Scientist: The target is a YbjN domain-containing protein from Rikenellaceae, possibly just one domain of it: MKTRITLLLLTLALLFPATTAWGADGPSAFAKRTQKEIMAYLRDAGYAPQIDEDGDILFTYQELKCYISLEDGDEGELFTKTFLLFSIPEDMTATDEVLLREAINKANEEYRMVKCYYTDTRILFMVDSWIRNASDYTSFFKLYMRGLHYASNEVMYGEE

The starting binder is a nanobody: EVQLVESGGGTVQPGGSLRLSCEVSGTIKRLYLTGWDRQAPGKQRELVATISKSGVTIYADSVKGRFAISRDKDKNTVYLEMNNLKPEDTAVYYCDVESYNFATSRRVVSWGQGTQVTVSS

Structure prediction before any mutation:
Amino acid sequence: MKTRITLLLLTLALLFPATTAWGADGPSAFAKRTQKEIMAYLRDAGYAPQIDEDGDILFTYQELKCYISLEDGDEGELFTKTFLLFSIPEDMTATDEVLLREAINKANEEYRMVKCYYTDTRILFMVDSWIRNASDYTSFFKLYMRGLHYASNEVMYGEE
Amino acid sequence: EVQLVESGGGTVQPGGSLRLSCEVSGTIKRLYLTGWDRQAPGKQRELVATISKSGVTIYADSVKGRFAISRDKDKNTVYLEMNNLKPEDTAVYYCDVESYNFATSRRVVSWGQGTQVTVSS
């Protein structure tokens, strides 16, 4: 997953400081501090969060791997993504794909703030939010996780 | 637990038409497909047509343009209109209900007892 191309791009960004921050610079001091505060919240709540190879928070919620990413906004805010990833079979049939699309559409209709979609290899469930500080995130964390849990169960297991 | 009752089979001449019906009852999962498979003597069972609860349809290539599947939501009944029938369409037609668990990749299918369709000159 890590490549020498990433290092080369970082050195180019340092030579041209007018480049866009989202392409070369990594997270702001504010994003890093906010991530640490969210990590502390998760530890205090009894989770064992870690930072993964991509720089995202990774933890387990009721046996599901969950990720939290933070991205600097244009005006000092942060954009957060709280998400679950699942693999789909490479050889999914046309009938299976119809069922998946119907399950996803139903989940998108039923669950507030949760969006889901799929690619050729992944099924994704995601809560996006704009935050000004860690407490904006942590105040609603349990609601985000409830939504992700119910939506993913409905799509992935067919709710038995 | 799911019960499937097929009707409408019979014998027709080439170029003829038949309408199959399947009444679905019992415990039904929230997301499923209903449709027909067929099996000719000495051949493997194959998909013919299937329809989702929202009306999305899938057809085998061999029947596209000749067969039409539809659903009556009020009666929980699925129909297969078979037109321009050919001797190759001779088979036992089974109504089925199919669901899929994406977490485990496990398919669950229930079939009815089948109805014979015979196309002969």

Where do they meet?

Colleague: At a largely helical, acidic site covering target residues 89 to 110 and 154 to 160, which all three CDRs reach. Numbering is sequential along each chain, not an antibody scheme. The structures and the changes in binding are all computed, and none is measured.

Scientist: What does the substitution F102H in CDR3 do?

Colleague: Predicted affinity falls sharply, and no reliable pose emerges. Binder F102 lies against target M92, D96, L99, L100 and M156, and forms a backbone hydrogen bond with M156. Histidine is probably too polar for this mostly hydrophobic pocket.

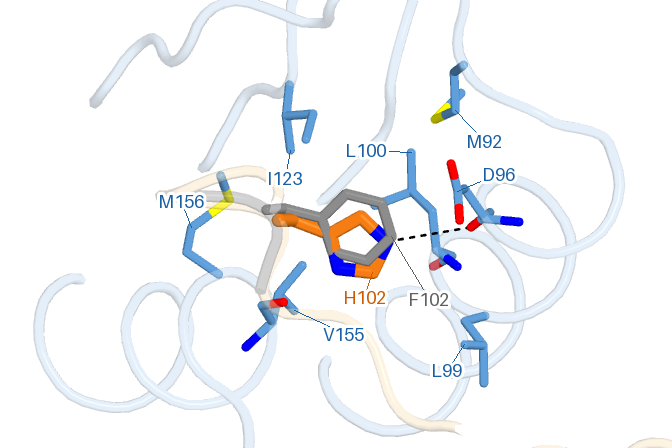
F102H beside target M92, L99, L100 and M156, with the old side chain gray, the new one orange and target residues blue. These views use one predicted model apiece and draw its polar contacts as dashes; the text follows the consensus of the predictions, so the two can differ.

Scientist: And S54E/Y100F, in CDR2 and CDR3?

Colleague: That scores above the start and becomes the working design. Binder residue 54 trades a hydrogen bond to target E102 for simple contact, while F100 rests on target P89 and D96 as the tyrosine did. These contacts don't explain the gain, and neither substitution can be credited alone.

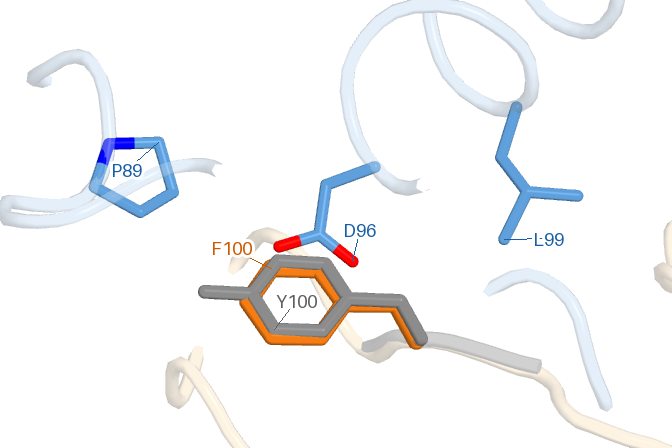
Y100F with target P89, D96 and L99.

Scientist: Next comes T50E/F100Y/A103D, across the same loops.

Colleague: It scores far below the working design, with no dependable pose. Binder T50 only grazes target T95, whereas binder A103 fits against target M156 and Y157, bonding backbone to backbone with M156. Tyrosine merely restores the starting residue, so I suspect the added negative charges on an acidic site.

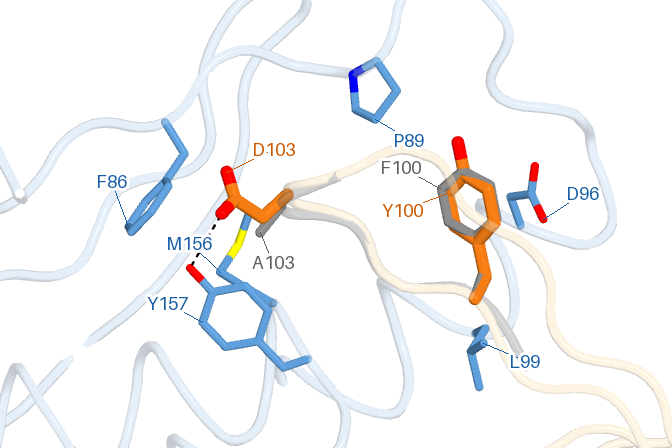
A103D and F100Y near target P89, D96, M156 and Y157.

Scientist: What about V108K, late in CDR3?

Colleague: Predicted affinity is essentially unchanged, so valine stays. It only brushes target E159, and lysine finds no lasting partner. A complementary charge presumably needs to be placed where it can pair.

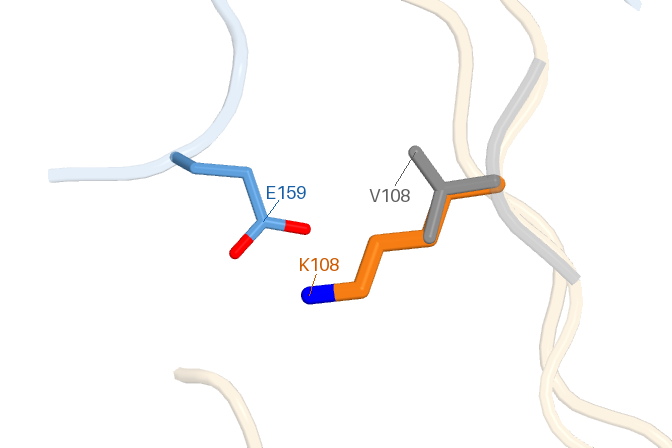
V108K and target E159.

Scientist: How does F100G/A103M fare in that loop?

Colleague: Predicted affinity falls steeply. Binder M103 keeps alanine's contacts, but G100 gives up target P89 and D96. Binder F102 also loses target L99 and its backbone bond to M156, despite reaching I123. Removing the ring may unsettle the loop, though methionine could contribute.

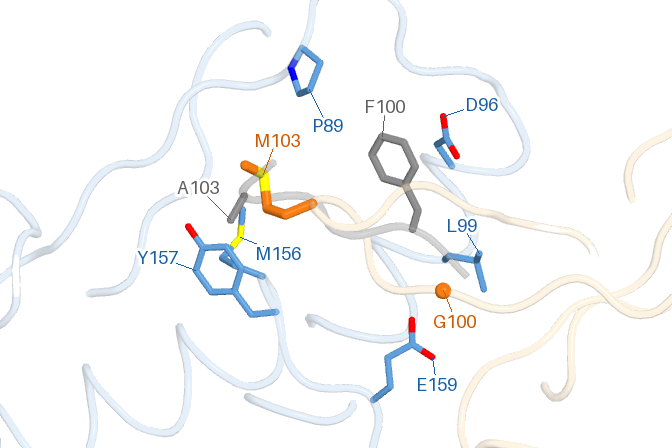
A103M and F100G with target P89, D96, M156 and Y157.

Scientist: Take the charge reversal K53E, in CDR2.

Colleague: It scores level with the working design and isn't kept. Either side chain hardly reaches target E102. Binder R30 loses its salt bridges to target E110 and E154, at no evident cost.

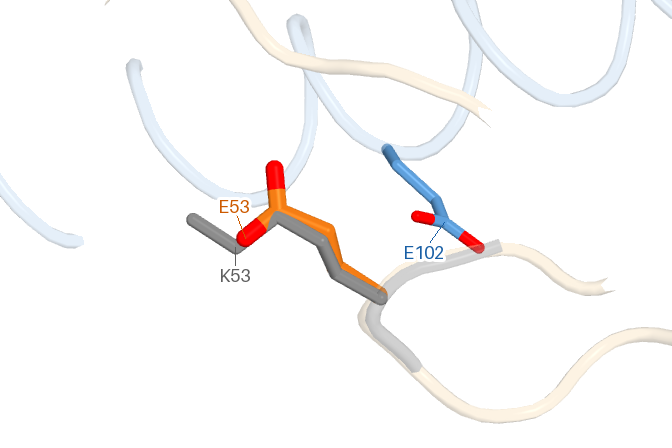
K53E beside target E102.

Scientist: Then R30N/S52A/A103T, one in each CDR?

Colleague: Predicted affinity falls a long way, and the pose becomes uncertain. The substitutions remove the charge behind binder R30's salt bridges and the hydroxyl that binder S52 offers target E102, and put a branched residue beside target M156. Their effects can't be separated.

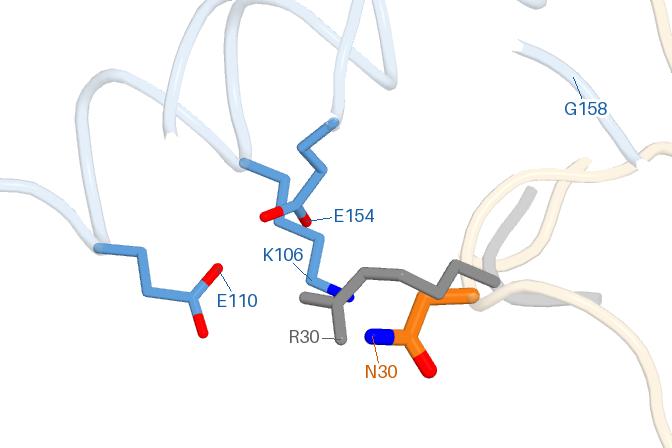
R30N with target K106, E110 and E154.

Scientist: What happens with K29R/L31F in CDR1, together with E98Y in CDR3?

Colleague: Predicted affinity rises, and all three enter the working design. Binder R29 leaves target E159 to hydrogen-bond with the backbone of Y157. Binder F31 keeps leucine's contacts with target E102 and A103 and extends to K106 and E154. Binder Y98 replaces a like-charge encounter with target D96 with a hydrogen bond, and also leans on target L99. Elsewhere, binder R107 engages target D91. Less repulsion and broader packing both seem helpful, but their shares are unknown.

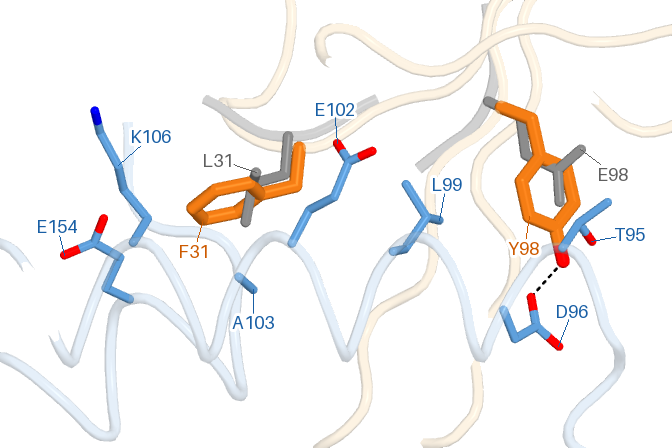
L31F and E98Y with target D96, L99, E102, K106 and E154.

Scientist: The next step is F102P/R107H, both in CDR3.

Colleague: This scores below the working design. Of the target pocket, proline retains only M156, and the backbone bond to it goes. Histidine hydrogen-bonds to target D96 but gives up arginine's salt bridges to D91 and D96. Lost packing and lost charge pairing could each matter.

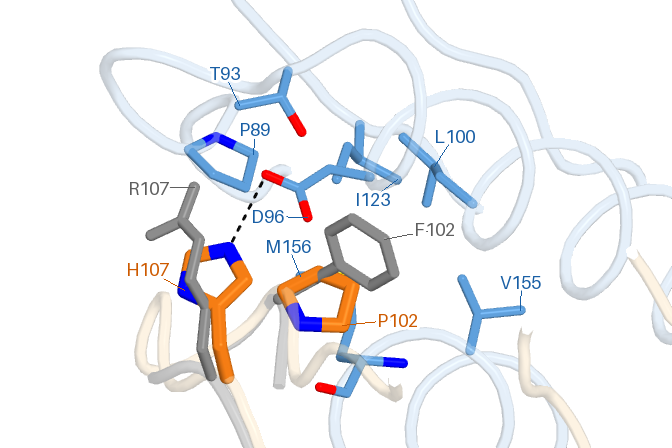
F102P and R107H near target D96, L100 and M156.

Scientist: And R30W/S99Y, in CDR1 and CDR3?

Colleague: Predicted affinity falls. Tryptophan lies on target K106, E154 and E159, without arginine's salt bridges to E110 and E154. Binder Y99 gets little more than a graze of target L99, like the serine, and binder F31 loses target E154. The extra bulk apparently doesn't repay what it displaces.

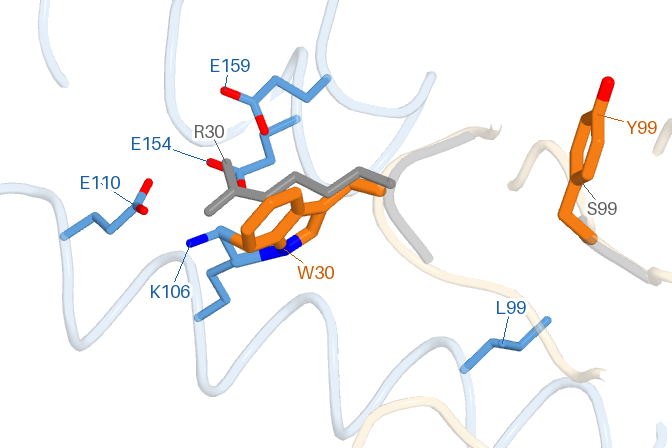
R30W and S99Y with target L99, K106, E110 and E154.

Scientist: What of R29K/S52D/F102L, spanning the three CDRs?

Colleague: It scores far below the working design. Binder K29 drops the bond to the target Y157 backbone, and D52 puts a negative charge by target E102, where serine made a hydrogen bond. Binder L102 keeps its backbone bond and reaches target I123 and V155, but leaves M92, D96 and L99. Any of these could hurt.

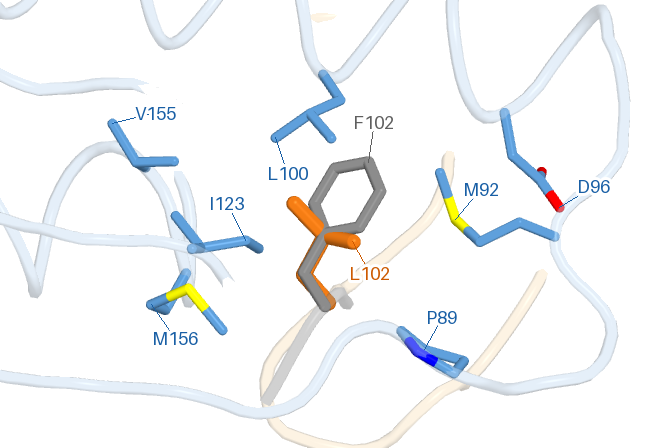
F102L among target M92, L100, I123, V155 and M156.

Scientist: How about N101I in CDR3?

Colleague: Predicted affinity rises, so isoleucine joins the working design. Both residues sit against target Y157, and a hydrocarbon side chain plausibly suits that ring better than an amide. Binder R29 also gains a salt bridge to target E160, and binder I58 and Y98 add contact with target V98 and T95 respectively, although binder F102 loses target P89.

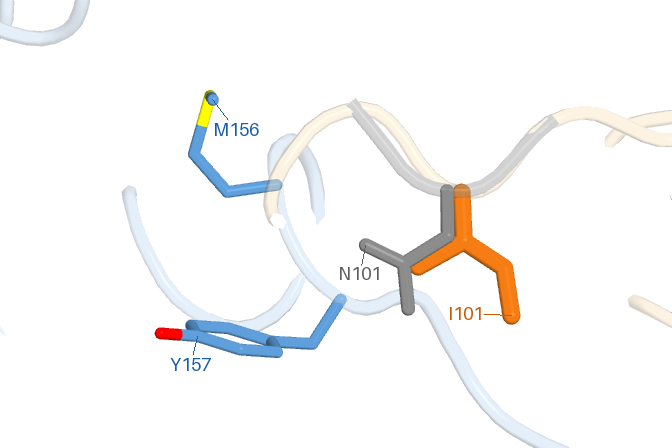
N101I beside target M156 and Y157.

Scientist: Now L33Q in CDR1, with A103M/S105I in CDR3.

Colleague: Predicted affinity falls heavily, and no convincing pose remains. Binder L33 covers target T95 and L99, a patch likely to disfavor polar glutamine. The other substitutions add bulk, at binder 103 beside target M156 and at binder 105, which skims target P89, so crowding is also possible.

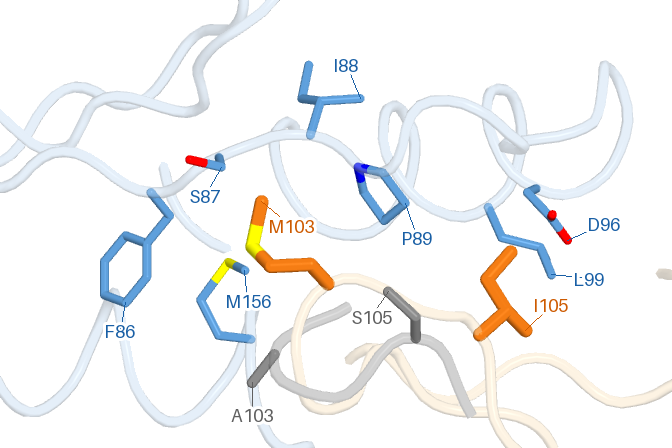
A103M and S105I near target P89, D96 and M156.

Scientist: And L33R/V56A/S105G, across all three loops?

Colleague: That scores far below the working design. Binder R33 keeps target T95 but loses L99, and A56 largely loses valine's hold on target V98. Binder residue 105 stays marginal. Thinner hydrophobic cover on this helix is a likely cause.

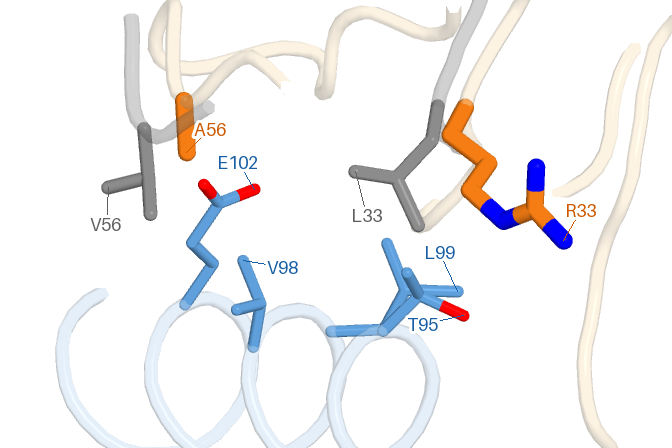
L33R and V56A with target T95, V98, L99 and E102.

Scientist: What does F100L do alone in CDR3?

Colleague: Predicted affinity falls sharply. Leucine keeps target D96 but loses P89, and the pose moves, with binder Y98, F102 and R107 each giving up contact. Hydrophobicity seems insufficient here, and the flat ring may brace the loop.

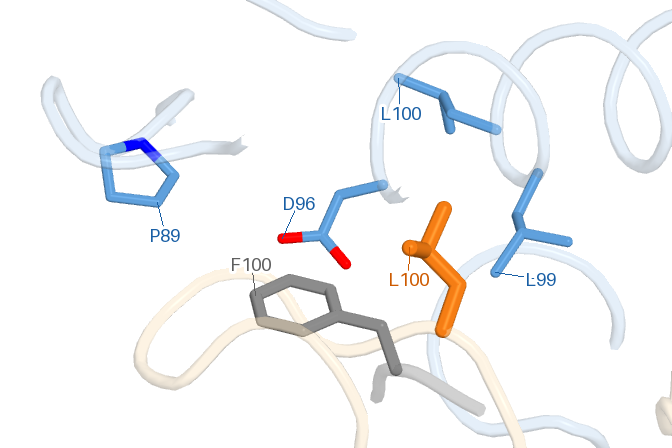
F100L with target P89, D96 and L99.

Scientist: And F100E?

Colleague: It scores far below phenylalanine. Glutamate loses target P89 and scarcely meets D96, whose charge probably repels it. Next door, binder I101 loses target Y157 and binder F102 loses target L99.

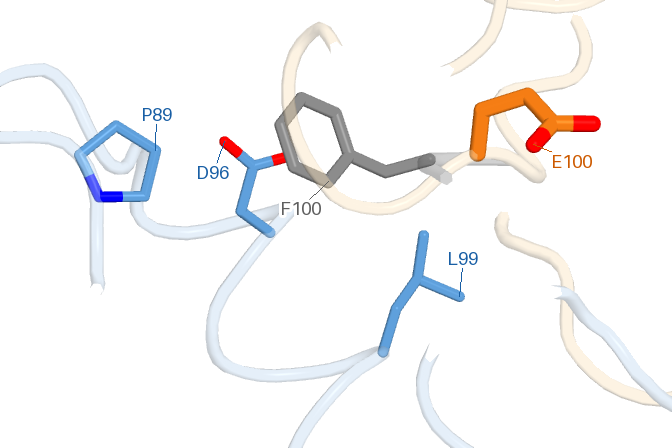
F100E with target P89, D96 and L99.

Scientist: What about F100N?

Colleague: Predicted affinity falls, though less than with leucine or glutamate. Asparagine hydrogen-bonds to target D96, which may partly offset losing the ring's contact with P89. Binder F102 also loses target M92, and F100 stays.

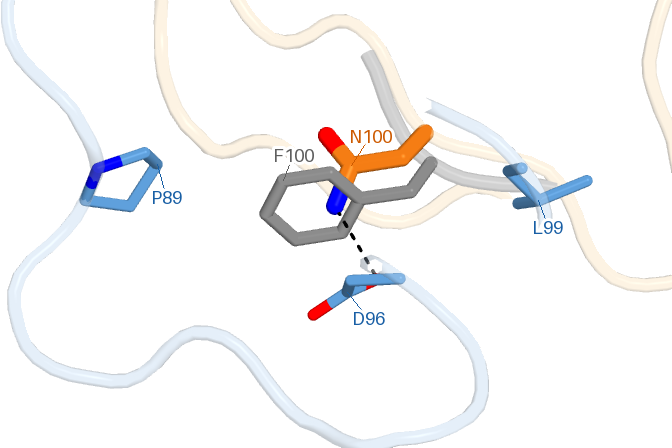
F100N with target P89, D96 and L99.

Scientist: Which design comes out best overall?

Colleague: The one carrying K29R/L31F/S54E/E98Y/Y100F/N101I. It scores far above the start, with a confidently predicted interface: EVQLVESGGGTVQPGGSLRLSCEVSGTIRRFYLTGWDRQAPGKQRELVATISKEGVTIYADSVKGRFAISRDKDKNTVYLEMNNLKPEDTAVYYCDVYSFIFATSRRVVSWGQGTQVTVSS

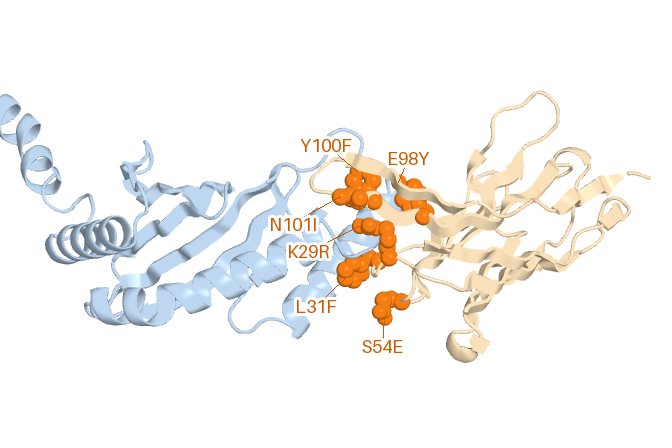
The final complex, with the target pale blue, the binder pale orange and side chains that differ from the start as orange spheres.

Scientist: So what does this target want from a binder?

Colleague: The predictions favor a hydrophobic CDR3: an aromatic ring at binder 100 over target P89 and D96, isoleucine at 101 against target Y157, and phenylalanine at 102 in the pocket of target M92, L99, L100 and M156. Those have support from single substitutions.

Combined substitutions suggest keeping binder A103 small beside target M156, L33 and V56 nonpolar on the helix, and S52 able to hydrogen-bond to target E102. They also favor rings at binder 31 and 98, and arginines at binder 29, 30 and 107 facing the target's acidic rim. Binder 53 and 108 appear to matter little.

The predictions argue against dropping the ring at binder 100, making binder 102 polar, or placing a carboxylate next to target D96. Acidic residues aren't ruled out everywhere, since binder E54 is accommodated beside target E102, but they appear costly at the heart of the site.